Q: The site on this target, the tRNA threonylcarbamoyladenosine biosynthesis protein TsaE from Flavobacteriales, features a phenylalanine in a loop. What meets it?

A: A helical minibinder of 77 residues. Its structures and binding effects, however believable, are all computed rather than measured.

Q: The target sequence is: MEISYKLEEINKACEFILNNSLYKLILFEGDLGLGKTTLIKNLCQFLGSSDNISSPTFPILNIYQGKKDEEIFHADLYRVDNLSDLNELGFIEILDNDSWIFVEWPNKFKNIFKKNYTLLQLKEISNNERKIKIINHEF

The starting binder is: MSEAYRRIIRYLEENGLIGAAREVEYMIRRLERRGDPARARRFLPAFAKMAEEEARESGQRALFLRIYDLAMEAVGS

A model of the two together, with the target as the first chain:
Amino acid sequence: MEISYKLEEINKACEFILNNSLYKLILFEGDLGLGKTTLIKNLCQFLGSSDNISSPTFPILNIYQGKKDEEIFHADLYRVDNLSDLNELGFIEILDNDSWIFVEWPNKFKNIFKKNYTLLQLKEISNNERKIKIINHEF
Amino acid sequence: MSEAYRRIIRYLEENGLIGAAREVEYMIRRLERRGDPARARRFLPAFAKMAEEEARESGQRALFLRIYDLAMEAVGS
């Protein structure tokens, strides 16, 4: 499942993602600077969040409130050095939740995603245009 | 929740790091509820390491070194 979108069409991309993702654990693959964080912010808004997003993703999570008191987790693994640190920061405990969990840079740590997830592969078509491929992964 | 964690959370909030404060509060409360208190304390050295890295990476060195100091003080409490 794929969609191309211009950056001004980000709502179209969000609708496509929410309509085609089978799982609330969503992994975001893509190079630096492709707008993964902006896309996640807009997804949170679609899920009913009015929370302000903190500028830095320090230490690894942003936690938002969606509709019906649903929690939304946004994790960025880019700066985590090793699996031991990730475990001590409580990330594995977050994965036990039945909540929306959006993960940037999931490839930093193989084999930590032990339940069904949706994989989003974001690629640049041009400076103003992106392509998203959705893969639903079942164990 | 210990006063050391409350000091960390308050410092984060006072300096505009509302998301980080929310994360620390959530994670510590969750770790305390699900495990023994020692599990929650293992968060602190990893959190301090992330603060030290942020001090090197951002233009807010003094802020993140102070966060590091607060976390390491809490390790000793």
């Amino acid at each position: 499942m794929e969609i191309s979108y211009k950056l001004e069409e980000i709502n179209k991309a969000c609708e496509f993602i929410l309509n085609n993702s089978l799982y609330k654990l969503i992994l975001f693959e893509g190079d630096l600077g492709l707008g993964k964080t902006t896309l996640i912010k807009n997804l949170c808004q679609f899920l009913g969040s009015s929370d302000n997003i903190s500028s830095p993703t320090f230490p690894i999570l942003n936690i938002y409130q969606g509709k019906k008191d649903e929690e939304i987790f946004h994790a960025d693994l880019y700066r985590v050095d090793n699996l031991s640190d990730l475990n001590e920061l409580g990330f594995i405990e977050i994965l036990d939740n039945d909540s929306w969990i959006f993960v940037e840079w999931p490839n930093k740590f193989k084999n930590i995603f032990k339940k069904n997830y949706t994989l989003l592969q974001l690629k640049e078509i041009s400076n103003n245009e992106r392509k998203i491929k959705i893969i639903n992964h079942e164990f | 929740m210990s006063e050391a964690y409350r000091r960390i959370i308050r410092y984060l909030e006072e300096n505009g790091l509302i998301g980080a404060a929310r994360e620390v509060e959530y994670m510590i409360r969750r770790l305390e509820r699900r495990g023994d208190p020692a599990r929650a304390r293992r968060f602190l050295p990893a959190f301090a390491k992330m603060a030290e890295e942020e001090a090197r990476e951002s233009g807010q060195r003094a802020l993140f070194l102070r966060i590091y100091d607060l976390a390491m003080e809490a390790v000793g409490s």

How do they fit together?

A: That phenylalanine is the target's F58, surrounded by side chains from the binder's helices 2, 3 and 4. Helix 2 also crosses the target strand bearing L61 and I63, while helix 3 faces the target's D85, E88 and L89. From here on, substituted residues are the binder's, and the partners they touch are the target's.

Q: The first variant combines E23Y and M50R. E23 lies against P59 and L61 and hydrogen-bonds to the I60 and L61 backbone; M50 touches F58, P59 and L89. What happens?

A: Predicted binding is stronger, and both substitutions carry forward. Y23 covers P59, L61 and I63 and hydrogen-bonds to the L89 backbone. R50 rests against F58, I60 and L89 while bonding to the T57 and F58 backbone. Both plausibly suit the site by pairing a nonpolar surface with a polar tip, though their contributions cannot be separated.

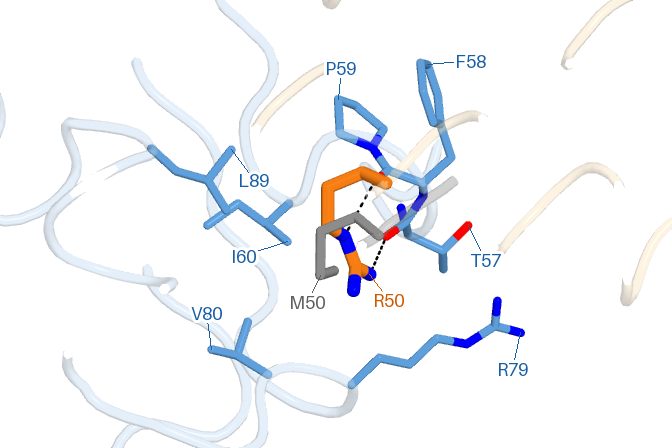
M50R near the target's T57, F58, I60 and L89, with the old side chain gray, the new one orange and target residues blue. Dashes in these pictures mark polar contacts in a single prediction; the description keeps to bonds found in a majority of the models.

Q: What about Y26H, E54K and I67R? Y26 touches I63, E71, F73 and I94 and hydrogen-bonds to N97. E54 forms a salt bridge with R79, and both it and I67 touch F58.

A: The result is a large predicted loss. H26 retains only I63 and F73, K54 loses the salt bridge, and R67 has no stable partner. Positive charge near R79 and poorer cover for F58 are plausible causes, but no substitution is isolated.

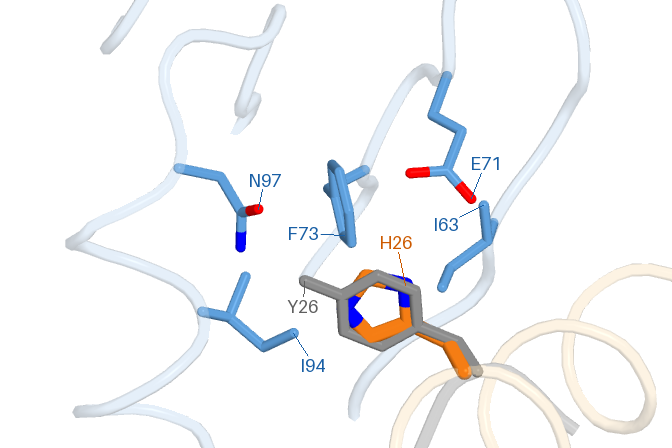
Y26H beside the target's I63, E71, F73, I94 and N97.

Q: In helix 3, F43 touches L89, F47 touches F58, and E57 pairs with R79. How do F43H, F47Y and E57D fare?

A: Predicted affinity decreases. All keep their partners, and Y47 adds P59, but the binder's R50 loses its bond to the F58 backbone. More polar rings may suit these greasy neighbors less well, though the contacts explain little.

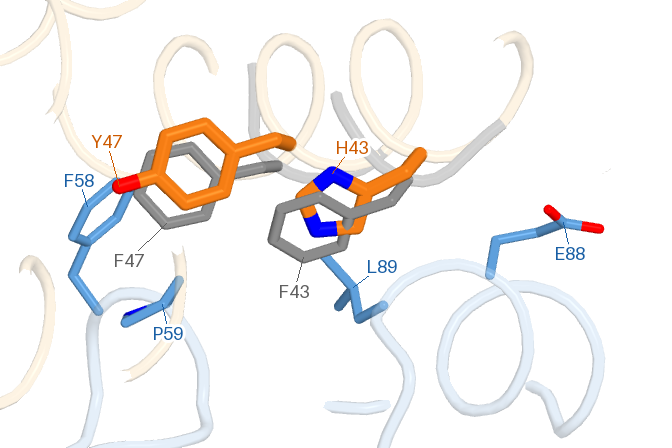
F47Y and F43H near the target's F58, P59 and L89.

Q: And A46K with I67K? A46 sits against E88 and L89, and I67 against F58.

A: Predicted binding is much weaker. K46 forms salt bridges with D85 and E88, but the binder's R42 loses E88, and both K67 and R50 come away from F58. The new charge pairs may largely replace an existing one while F58 loses cover.

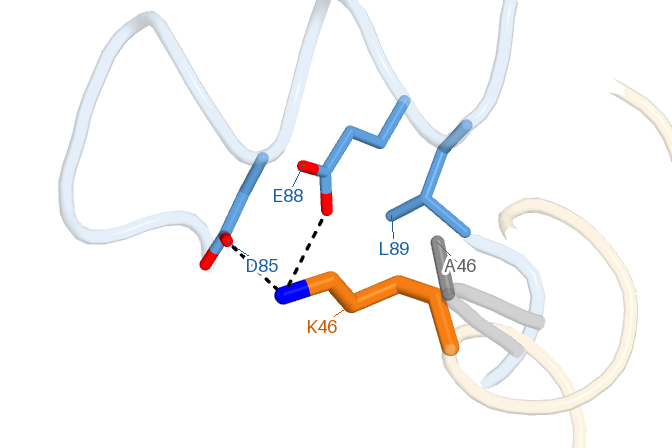
A46K beside the target's D85, E88 and L89.

Q: What does F43W do alone, where the phenylalanine rests on L89?

A: Predicted binding is essentially unchanged, so F43 stays. Tryptophan also touches L89 and finds no new partner, suggesting room for a larger ring but no reward for it.

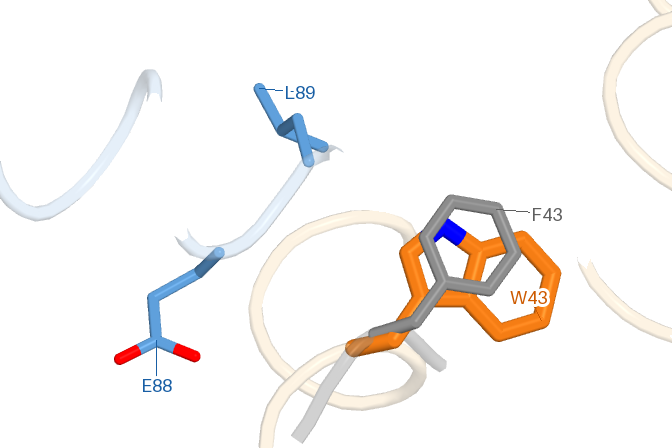
F43W next to the target's E88 and L89.

Q: Consider R22E, F47D and K49R. R22 pairs with D51 and lies along I63 and Q65, F47 touches F58, and K49 pairs with D85.

A: They are expected to hurt badly. No reliable bound arrangement emerges, so new contacts cannot be read. E22 would face the like-charged D51, and D47 would put a charge against the F58 ring; either could be responsible.

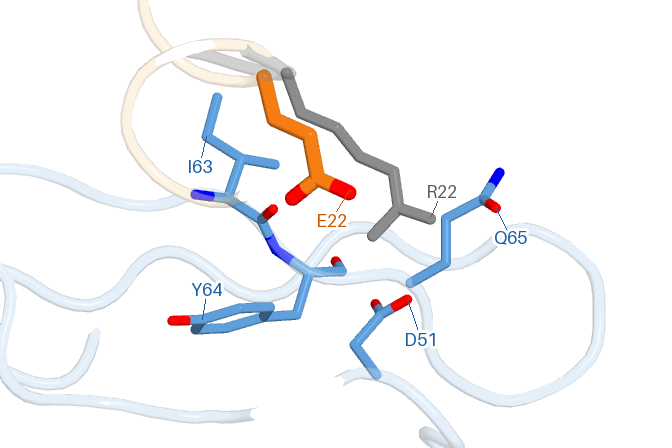
R22E, laid onto the earlier design's pose, near the target's D51, I63 and Q65.

Q: What of R22F, R42F and F43E? R22 forms a salt bridge with D51, R42 does so with E88, and F43 touches L89.

A: Predicted affinity falls sharply, and the binder's placement is uncertain. The likely trouble is mismatched chemistry: rings cannot pair with the target's acids, and glutamate is a poor neighbor for leucine.

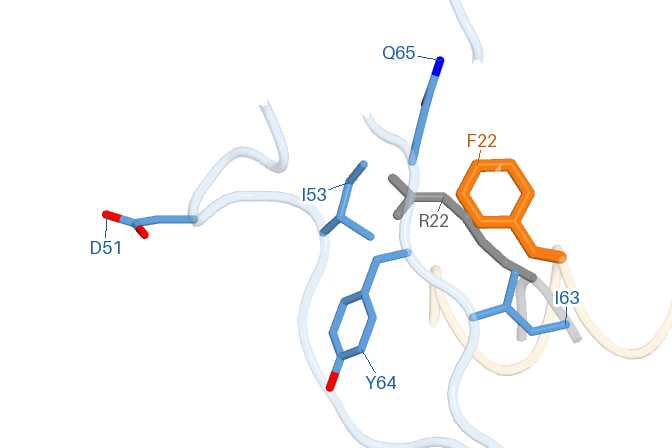
R22F near the target's D51, I63, Y64 and Q65.

Q: How about A46Q and F64A, with A46 against E88 and L89 and helix 4's F64 against F58?

A: A large loss is predicted. Q46 keeps the same neighbors, but A64 no longer reaches F58. The binder's R50 also leaves T57 and F58 for the R79 backbone. Removing the ring may loosen the enclosure around F58, although Q46 could contribute.

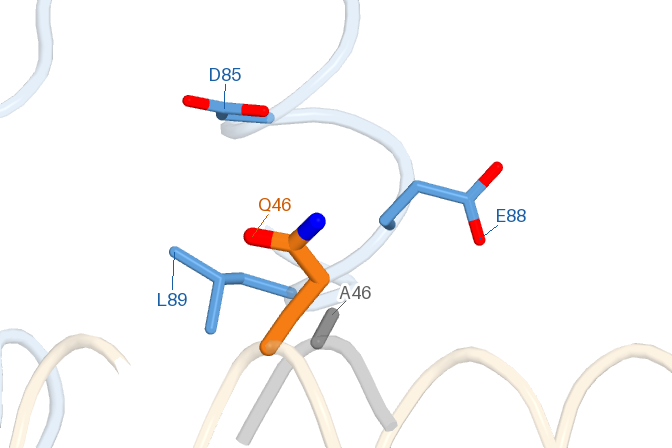
A46Q beside the target's D85, E88 and L89.

Q: Take A20G, Y26D and R50L. A20 touches P59 and bonds through its backbone to N62, Y26 spans I63, E71, F73, I94 and N97, and R50 bonds to the T57 and F58 backbone.

A: Predicted binding is reduced. G20 keeps N62 but loses P59, and D26 touches only I63, with its charge close to E71. L50 nestles among F58, P59, I60 and L89 but has no tip to hydrogen-bond with. Each could cost something.

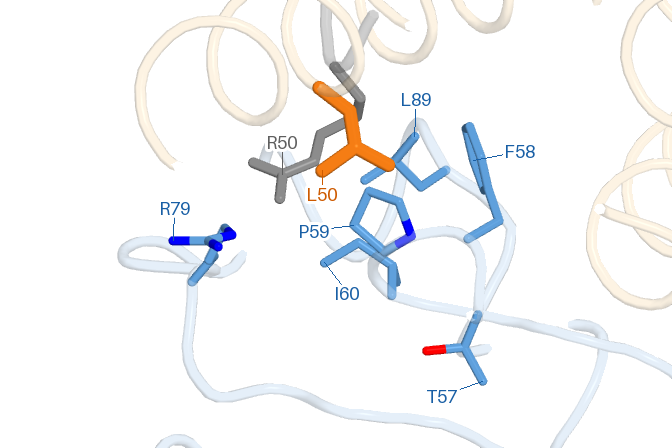
R50L among the target's T57, F58, P59, I60 and L89.

Q: G19, at the beginning of helix 2, makes a backbone-to-backbone hydrogen bond with I63. What follows from G19A?

A: A predicted gain, making this the best design so far. A19 keeps that bond and adds contact with N62 and Y64. Elsewhere, the binder's R22 bonds to the I63 backbone and its R30 pairs with D96. The methyl group probably fills a small gap, and alanine also favors a helix more than glycine does.

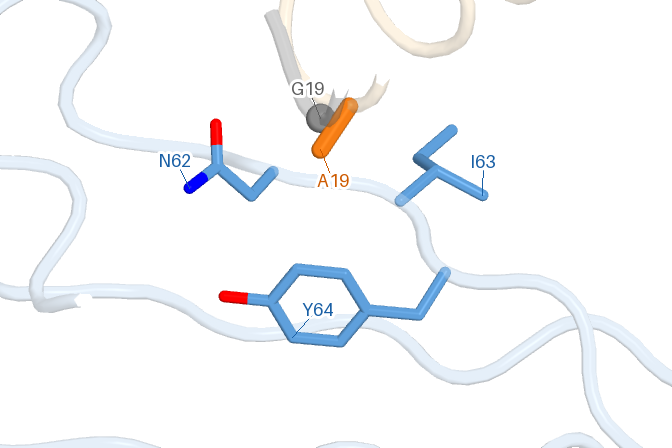
G19A against the target's N62, I63 and Y64.

Q: What about A19W with R50L? A19 has those N62, I63 and Y64 contacts, and R50 still bonds to the T57 and F58 backbone.

A: Predicted binding is far weaker. W19 extends to D51 but loses the backbone bond with I63, and L50 again makes only nonpolar contacts. The bulky ring may push the helix off the strand, though the blame could be shared.

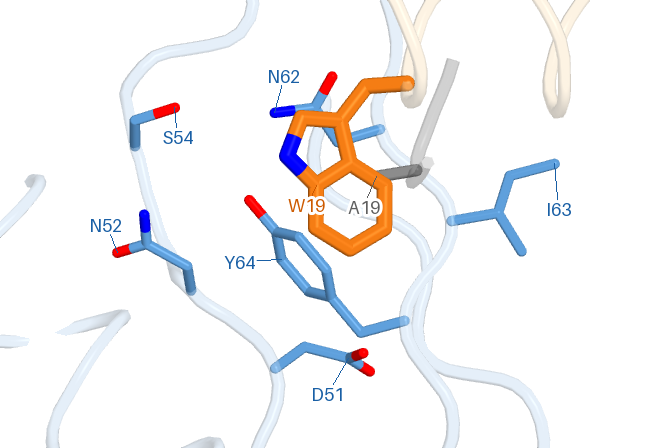
A19W near the target's D51, N62, I63 and Y64.

Q: And K49N, R50V and F64I? K49 pairs with D85, R50 touches F58, I60 and L89 alongside its backbone bonds, and F64 touches F58.

A: Predicted affinity drops steeply, with no dependable model of the complex. The variant removes positive charges facing an acidic target and shrinks side chains around F58, which together may leave too little to anchor it.

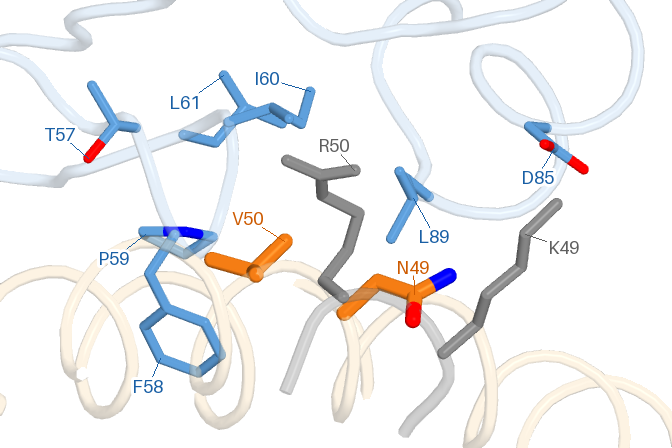
R50V and K49N, laid onto the earlier design's pose, near the target's F58, I60, D85 and L89.

Q: How do A19H and F64W compare? A19 touches N62 and Y64 and bonds to I63, while F64 meets F58.

A: The pair is expected to hurt. W64 still meets F58. H19 keeps N62 and Y64 and bonds to the N52 backbone, but loses the I63 bond, as tryptophan did. That suggests position 19 has room only for something small, although neither ring is tried there alone.

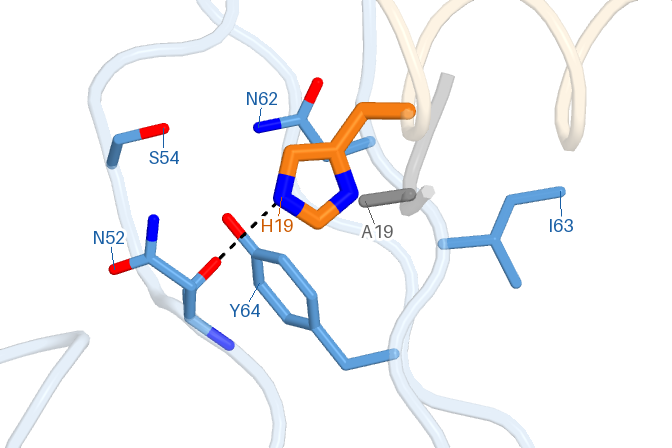
A19H near the target's N52, N62, I63 and Y64.

Q: Y23E restores the starting residue, and F43Y accompanies it. Y23 covers P59, L61 and I63 and bonds to the L89 backbone; F43 touches L89. What is the effect?

A: There is a large predicted loss, and the binder finds no convincing position. Glutamate probably covers that nonpolar patch less well. Yet the starting design docks with E23, so the added hydroxyl at 43 or the earlier substitutions may matter too.

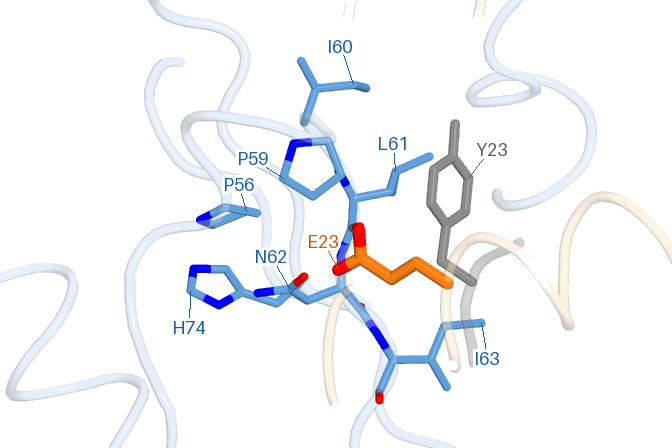
Y23E, laid onto the earlier design's pose, near the target's P59, L61 and I63.

Q: What about L17N, Y26H and L31F? Neither L17, in a loop, nor L31 has a steady partner. Y26 touches I63, F73 and I94 and bonds to N97.

A: Predicted binding is improved, and all three join the best design so far. N17 only grazes F58, F31 just brushes E93, and H26 keeps I63 and F73. The binder's R30 now bonds to N97, and its F47 reaches P59. These modest shifts do not clearly explain the gain. H26 is evidently acceptable here, which points to E54K or I67R in the earlier predicted loss.

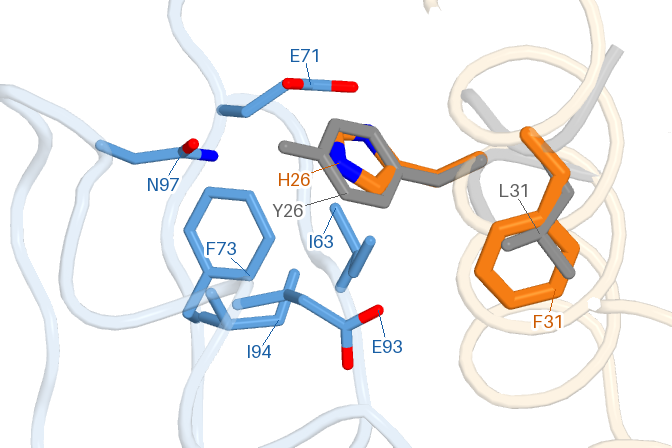
Y26H and L31F near the target's I63, F73, E93 and N97.

Q: K49 lies against D85 and forms a salt bridge with it. What does K49R do alone?

A: Predicted affinity stays about level, and K49 remains. R49 pairs with E88 instead, apparently an even trade between neighboring acids.

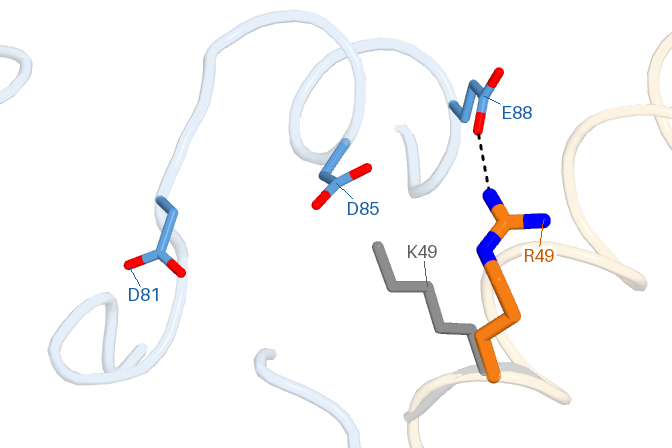
K49R near the target's D81, D85 and E88.

Q: And R22Q? R22 pairs with D51, bonds to the I63 backbone and lies along I63 and Q65.

A: Predicted binding is weaker. Q22 only skims D51, I63, Y64 and Q65, and the binder's A20 loses its bond to N62. With this substitution isolated, arginine's charge and reach appear to help hold helix 2 against the strand.

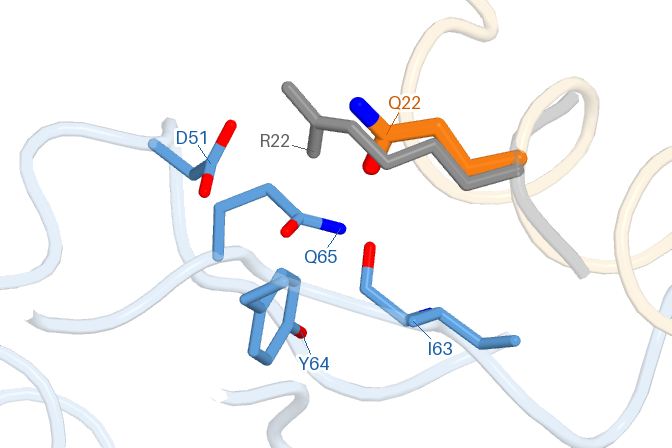
R22Q beside the target's D51, I63, Y64 and Q65.

Q: Consider R39K, F47D and E53V. R39 pairs with E88 and E93 and bonds to the N87 and E88 backbone. F47 touches F58 and P59, and E53 sits near the like-charged D81.

A: Predicted binding is greatly reduced, and no trustworthy docking results. As in the other F47D variant, a charge against F58 is a suspect. Lysine also offers fewer hydrogen-bond donors than arginine, and any benefit from removing E53's charge is hidden.

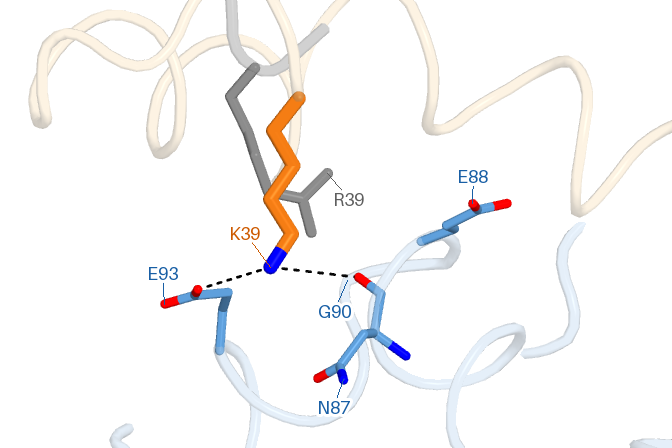
R39K near the target's N87, E88 and E93.

Q: What about R22E, Y23K and H26G? R22 pairs with D51, Y23 covers P59, L61 and I63, and H26 touches I63 and F73.

A: This brings a large predicted loss, with the bound arrangement unresolved. Helix 2 gives up its rings over the target's nonpolar strand residues and presents an acid to D51, probably undermining that side of the interface.

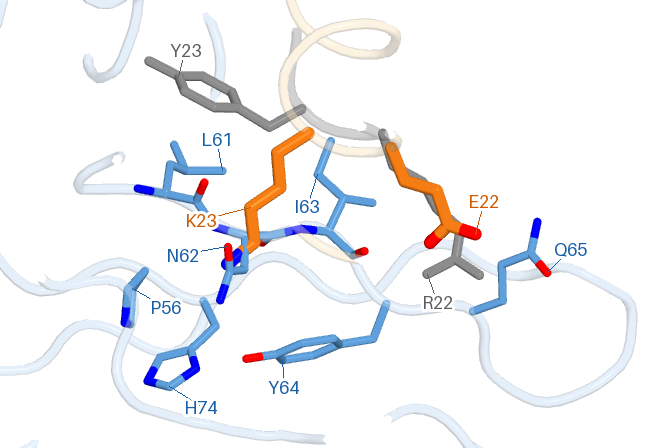
Y23K and R22E, laid onto the earlier design's pose, near the target's L61, I63 and Q65.

Q: Which design is best overall?

A: The one carrying L17N, G19A, E23Y, Y26H, L31F and M50R. Its predicted binding is far stronger than the starting design's, and its interface is modelled with confidence.

Its sequence is: MSEAYRRIIRYLEENGNIAAARYVEHMIRRFERRGDPARARRFLPAFAKRAEEEARESGQRALFLRIYDLAMEAVGS

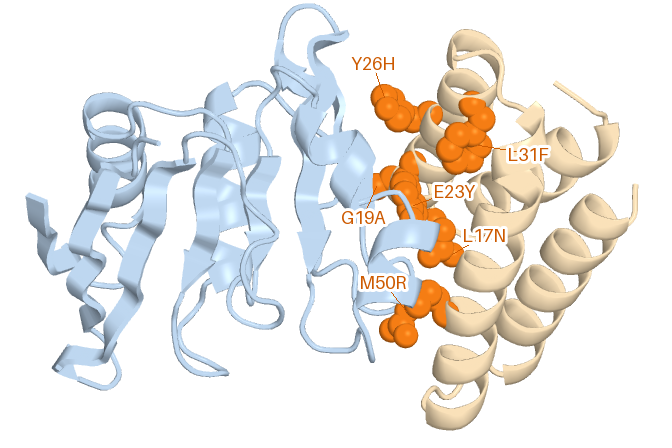
The whole final complex, with the target pale blue, the binder pale orange and side chains that differ from the start as orange spheres.

Q: What does this target want from a binder?

A: The predictions favor nonpolar cover for the target's F58, supplied by the binder's F47, F64 and I67, with R50 alongside bonding to the loop backbone. Along the target's strand, they favor a small alanine at binder position 19, which preserves the backbone bond to I63, tyrosine at 23, and a ring at 26. Phenylalanine or tryptophan serves at 43, over the target's L89.

Around that core, they favor complementary charges. The binder's R22 meets D51, R30 meets D96, R39 and R42 meet E88, and lysine or arginine at 49 meets D85 or E88. Its E54 and E57 face the target's R79.

They disfavor bulk at binder position 19, loss of arginine at 22 or 50, charged or shortened replacements at 47, 64 and 67, and acids facing the target's acids. The single substitutions at 19, 22, 43 and 49 give the clearest evidence; the other preferences are inferred from combined changes and modelled contacts.